User: What chemical problem does a binder face on the putative zinc ribbon domain-containing protein from Flavobacteriaceae?

The target sequence is: MKPLQCQSCGMMFPKEDVGTNRDNSPNEDFCYNCFQNGEFTDHHLTLHNLEIRLLEMAKLHNEISLEEAQQIIRVLPDLKRWRMNHI

The starting nanobody is: DVQLVESGGGLVQPGGSLRLSCAYSGSSSILNAVDWYRQAPGKERELVAGIRIRYLGRADSTNYADSVKGRFTISRDSAKNTVYLQMNSLKPEDTAVYYCNADVIVDGEEYDYWGQGTQVTVSS

Predicted structure:
Amino acid sequence: MKPLQCQSCGMMFPKEDVGTNRDNSPNEDFCYNCFQNGEFTDHHLTLHNLEIRLLEMAKLHNEISLEEAQQIIRVLPDLKRWRMNHI
Amino acid sequence: DVQLVESGGGLVQPGGSLRLSCAYSGSSSILNAVDWYRQAPGKERELVAGIRIRYLGRADSTNYADSVKGRFTISRDSAKNTVYLQMNSLKPEDTAVYYCNADVIVDGEEYDYWGQGTQVTVSS
């Protein structure tokens, strides 16, 4: 199966963990942790704070490699949440 | 390559405790979920407990079958890539082969891995 990349946090996630719209329908752009009931779960998240959390996964928790964390960080500005919306 | 190694099964008296371990290894992989299943002789395999790993400083999400709620606890050691099933107040009906199942992402692809199983026997 092909996992999805969350357009907020940049983490890969399986289709079972999709976000939810206000009507409880699936939203495949965002993972469940980032998007519920049609809203981002952390309205105040910034790219800077997200970068810090990704580096902590690598450096403090050994949950991903530093290289993997840096690859995610590099693409964050291009993700749907962080770039200007298109028509 | 992903490998799952189960351990911790054995013979225990009713009311006793065991802790099962499911150790995960693999490079360039993201562990999404670990589930424990069990299968007793003559019965269908059933889900016992699951943990969904939430990363980024978030608390993991857990779920339990009604038959084990309050007695079993699933947990994860973030430093050891190991998921545990703490089984307390064991009953004869908990006798089964217990299997761990891991959902992982390896190189952008999602895979599902099973352990070989570990026998738990609860008998006086």

Expert: The site mixes methionines, prolines and leucines with charged and polar groups, so a binder must cover greasy surface without stranding charges away from water. All structures and binding effects here are computed, not measured. Numbering runs sequentially along each chain, without an antibody scheme.

User: Suppose the first round swaps in G108F. Is that a predicted upgrade over the baseline, the best design so far?

Expert: No, a downgrade. G108, in the binder's CDR3 loop, only grazes target P3, and with phenylalanine the complex cannot be modelled reliably. The ring may not fit, or the loop may need glycine's flexibility.

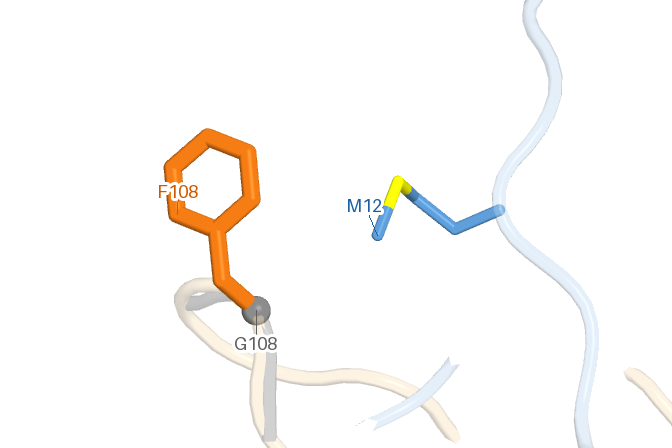
G108F near target M12, with the old side chain gray, the new one orange and target residues blue. In every panel, a dashed line is a polar contact in that particular model; the description keeps to bonds found in a majority of the models.

User: Is L56F predicted to bind more tightly or more loosely?

Expert: More tightly. In CDR2, leucine lies against target C9 and the helical residues L50, R53, L54 and M57. Phenylalanine gives up L54 but reaches M11, while binder R54 shifts from target N33 to Y32. The broader ring probably fills this largely hydrophobic patch better. L56F joins the baseline.

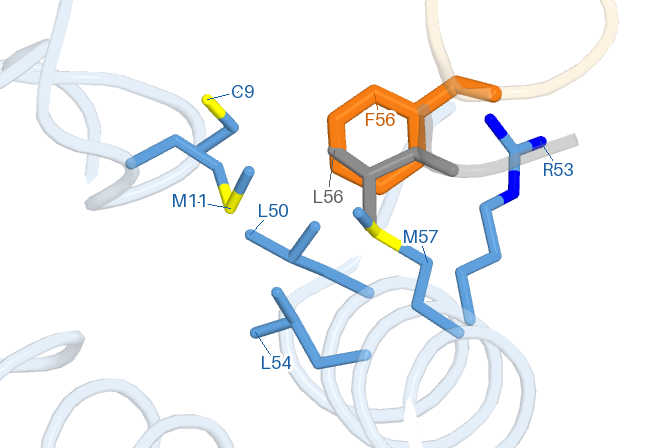
L56F among target C9, M11, L50, R53, L54 and M57.

User: What's the verdict on D103E with E110L?

Expert: Strongly unfavorable, with much weaker predicted binding. Both CDR3 acids sit near target E16, so removing one might seem helpful. But the variant has no dependable pose, and neither mutation can be blamed separately.

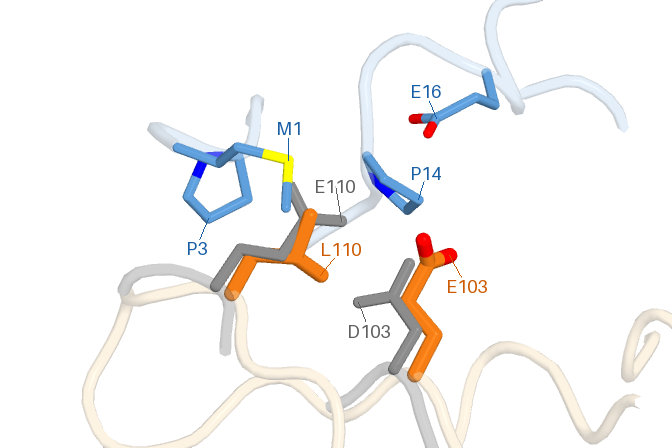
D103E and E110L with target M1, P3, P14 and E16.

User: Would Y55T be an upgrade?

Expert: No, a large predicted downgrade. This CDR2 tyrosine rests on target M11, M57 and E63. Threonine leaves the placement uncertain, plausibly because it is too short to span that surface.

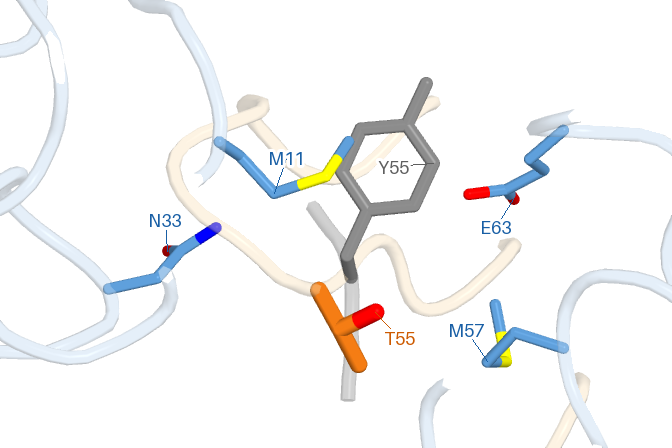
Y55T with target M11, N33, M57 and E63.

User: Does R52K tighten or loosen binding?

Expert: It is expected to loosen it greatly. In the baseline, R52 of CDR2 forms a salt bridge with target D17. Lysine keeps the charge but yields no trustworthy complex, suggesting that arginine's reach or its flat, hydrogen-bonding tip matters.

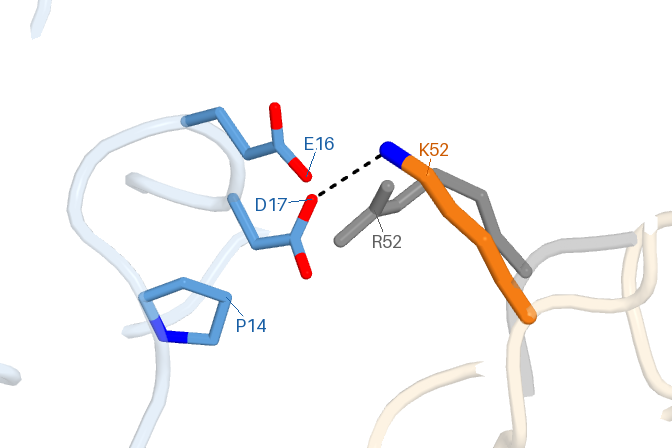
R52K beside target P14, E16 and D17.

User: How do R54T and F56Y fare together?

Expert: Very unfavorably, in the prediction. Binder R54 pairs with target D17 and leans on Y32, while F56 occupies the hydrophobic patch. No clear binding mode emerges for the variant. Losing the salt bridge or burying a hydroxyl could each be costly, and this round cannot separate them.

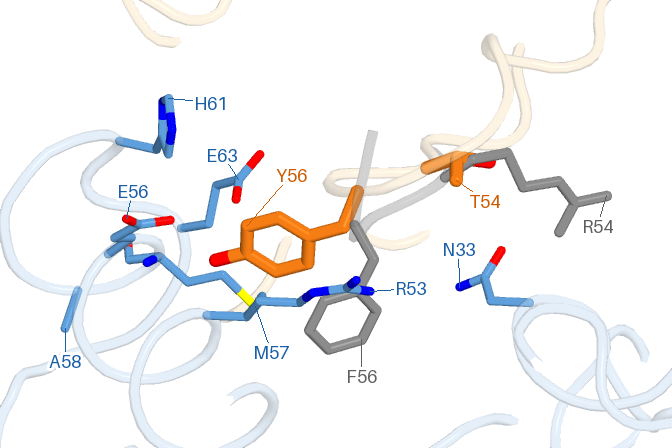
The R54T and F56Y variant laid onto the earlier design's pose, near target N33, R53, M57 and E63.

User: Suppose I30V and G108S go in. Is that an upgrade?

Expert: No, a computed downgrade. I30 in CDR1 contacts target M11, and G108 skims target P3 and M12. The new pose is unreliable. Valine might reach the methionine less well, but either mutation could be responsible.

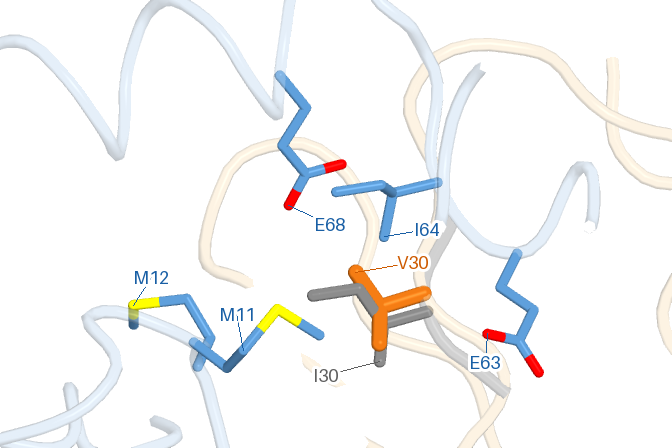
I30V with target M11, M12, E63, I64 and E68.

User: Is N32L tighter or looser?

Expert: Much looser, by prediction. This CDR1 asparagine sits against target P14. Leucine might seem a natural partner for proline, yet the model finds no convincing arrangement. The position may need a compact polar group.

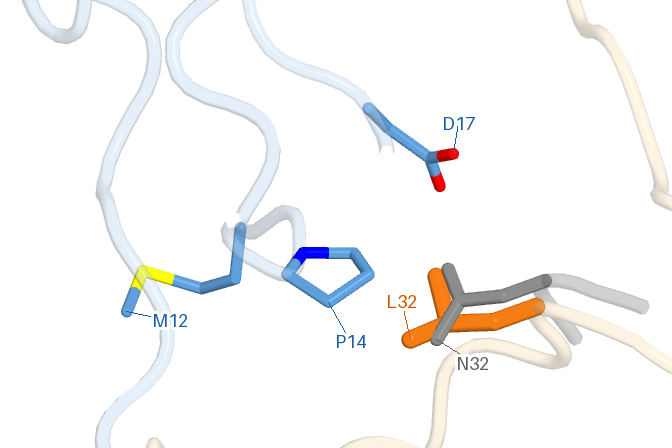
N32L near target M12, P14 and D17.

User: What's the verdict on G108S alone?

Expert: Neutral, with predicted binding about unchanged. Serine brushes target P3 and M12 just as glycine does, so glycine is not indispensable. This points to I30V as the likelier culprit in the earlier pair. The baseline keeps glycine.

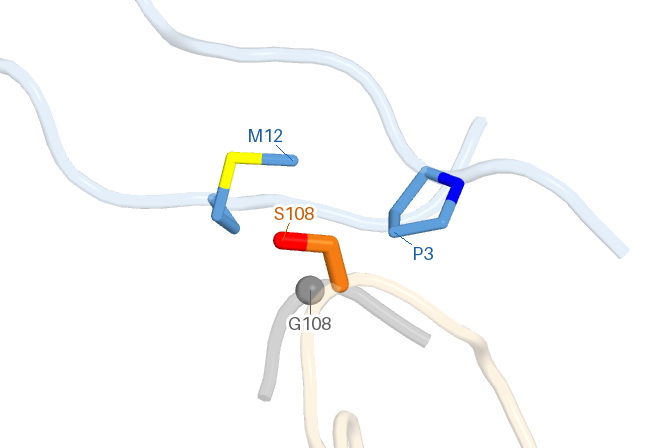
G108S beside target P3 and M12.

User: Would G108A be an upgrade?

Expert: No, a predicted downgrade. Glycine's light contact with target P3 and M12 gives way to an uncertain pose. Alanine is smaller than serine, so bulk alone cannot be the reason, and the contacts offer no other.

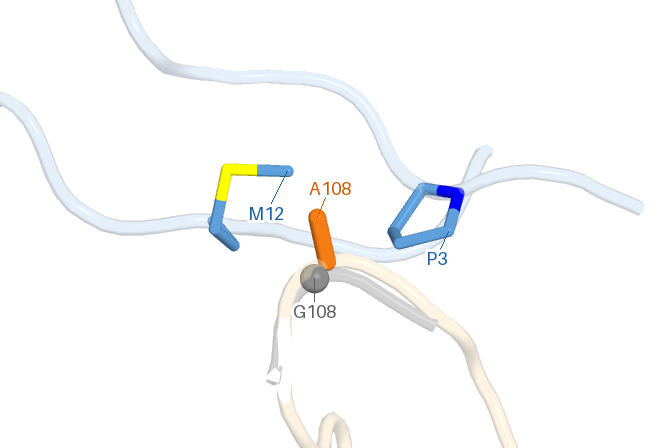
G108A beside target P3 and M12.

User: Does I30R bind more tightly or more loosely?

Expert: More loosely in the model, with no well-defined complex. Isoleucine offers target M11 a nonpolar partner, and a long, charged side chain probably suits that spot poorly.

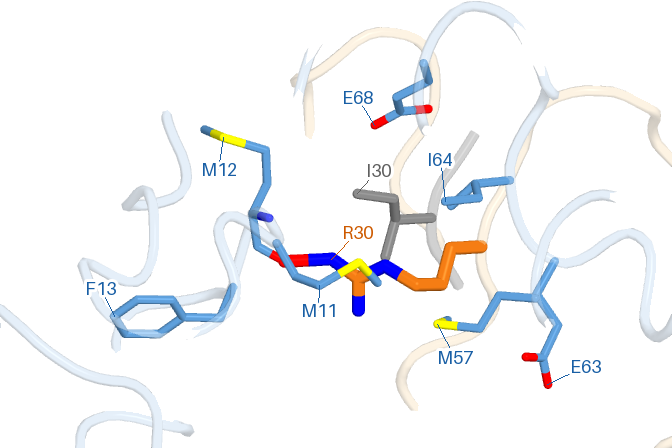
I30R among target M11, M12, F13, M57, E63, I64 and E68.

User: What's the verdict on S28F with R58Q?

Expert: Favorable: predicted binding improves. In CDR1, S28 grazes target S65, and phenylalanine extends that faint contact to N62 and E63. In CDR2, R58 rests against target N33, whereas glutamine hydrogen-bonds to the N33 backbone and to Q36.

Binder S29 and L31 also gain backbone hydrogen bonds to target S65 and E63 respectively, and S29 meets target E68, though binder F56 loses target M11. The new hydrogen bonds may explain the gain, but neither mutation can take sole credit. Both enter the baseline.

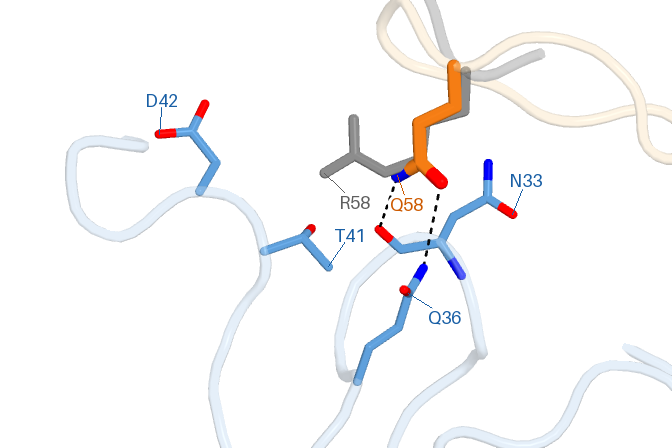
R58Q with target N33, Q36, T41 and D42.

User: Is E109Q an upgrade?

Expert: No, more of a wash in the prediction. The CDR3 glutamate forms a salt bridge with target K2, while glutamine merely brushes target M1 and P3. The bridge seems to add little, perhaps because water competes for it. E109 stays.

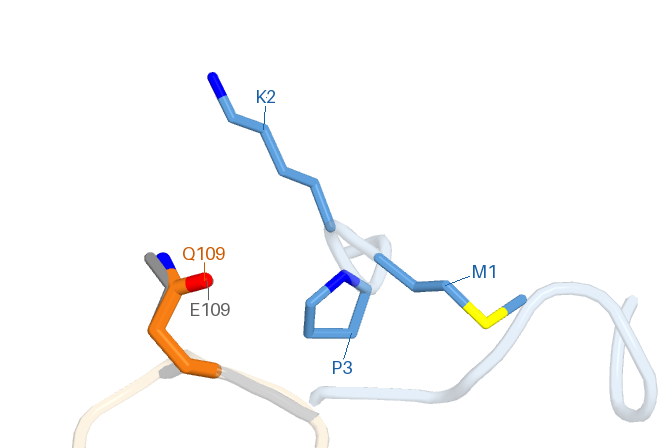
E109Q near target M1, K2 and P3.

User: Is S29Y tighter or looser?

Expert: Tighter, as modelled. The CDR1 serine has a backbone hydrogen bond to target S65 and contacts E68, whereas tyrosine only skims target E63 and I64. Binder F28 now settles on target S65, and binder Q58 on target T41. Meanwhile, binder I30 loses target M12, Y55 loses target M11, and L31 loses its backbone bond.

These trades don't clearly explain the gain, which may come from the loop reseating. S29Y is carried forward.

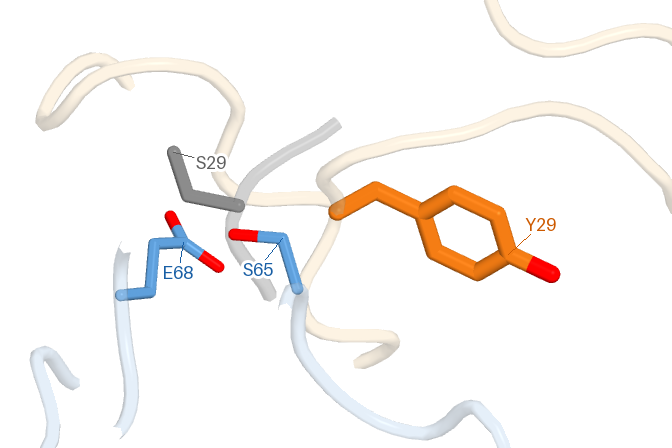
S29Y with target S65 and E68.

User: What's the verdict on Q58I?

Expert: Neutral, with similar expected binding. Glutamine touches target N33 and T41 and hydrogen-bonds to Q36. Isoleucine trades that bond for contact with target Y32, which may compensate. The baseline retains glutamine.

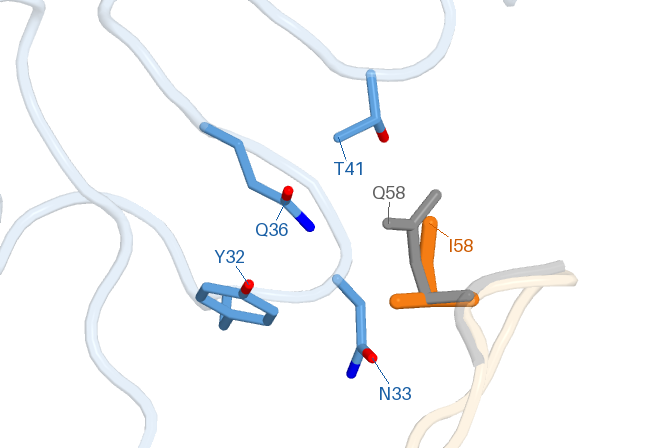
Q58I with target Y32, N33, Q36 and T41.

User: Would N32I be an upgrade?

Expert: No, a predicted downgrade. Isoleucine still meets target P14, but other contacts shift. Binder Y24 gains a hydrogen bond to the target N62 backbone, and binder F28 trades packing on target S65 for a backbone hydrogen bond to it and contact with E67. Binder R54 and Q58 lose target Y32 and N33 respectively. As with leucine, a branched hydrophobe seems a poor substitute for asparagine.

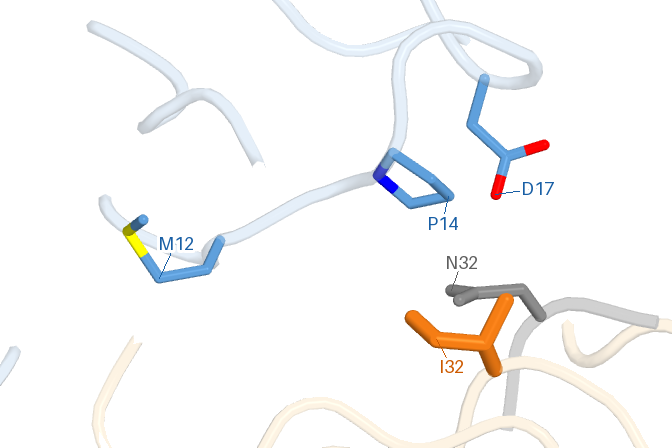
N32I near target M12, P14 and D17.

User: Does G108E bind more tightly or more loosely?

Expert: Far more loosely, the prediction says. Glycine grazes target P3 and M12, and glutamate only P3. Binder Y29 gains target M12 and E68, but F28 loses target S65, and Q58 swaps target Q36 and T41 for a bond to the N33 backbone. Another acid in an already acidic CDR3 may be unwelcome, though the contacts don't establish that.

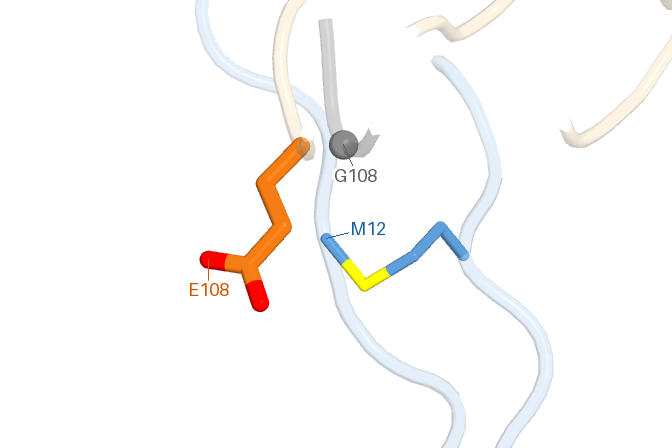
G108E near target M12.

User: Which design comes out best?

Expert: The one carrying S28F, S29Y, L56F and R58Q. It is predicted to bind far better than the start, with a confidently modelled interface.

Its sequence is: DVQLVESGGGLVQPGGSLRLSCAYSGSFYILNAVDWYRQAPGKERELVAGIRIRYFGQADSTNYADSVKGRFTISRDSAKNTVYLQMNSLKPEDTAVYYCNADVIVDGEEYDYWGQGTQVTVSS

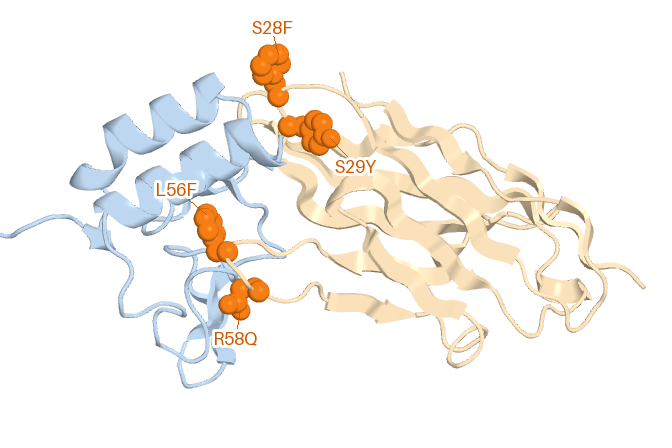
The final complex, with the target pale blue, the binder pale orange and side chains that differ from the start as orange spheres.

User: What does this target want from a binder?

Expert: The predictions favor an aromatic core in CDR2: F56 against target C9, M11, L50, R53 and M57, and Y55 against target M57 and E63. Beside it, binder R52 and R54 pair with target D17. Lysine is a poor replacement at 52, while the evidence for R54 comes only from a double mutation. Binder position 58 accepts glutamine or isoleucine.

In CDR1, they favor isoleucine at 30 against target M11 and I64, asparagine at 32 against target P14, and tyrosine at 29. F28 lies on target S65, though its benefit is never isolated. In CDR3, I105 covers target P3, M12 and F13 but is untested, and position 109 can do without its charge.

The predictions argue against threonine at binder position 55, arginine and probably valine at 30, and branched hydrophobes at 32. They discourage changing D103 and E110 together to glutamate and leucine, despite the nearby like charge. At 108, they favor glycine or serine over alanine, phenylalanine and especially glutamate.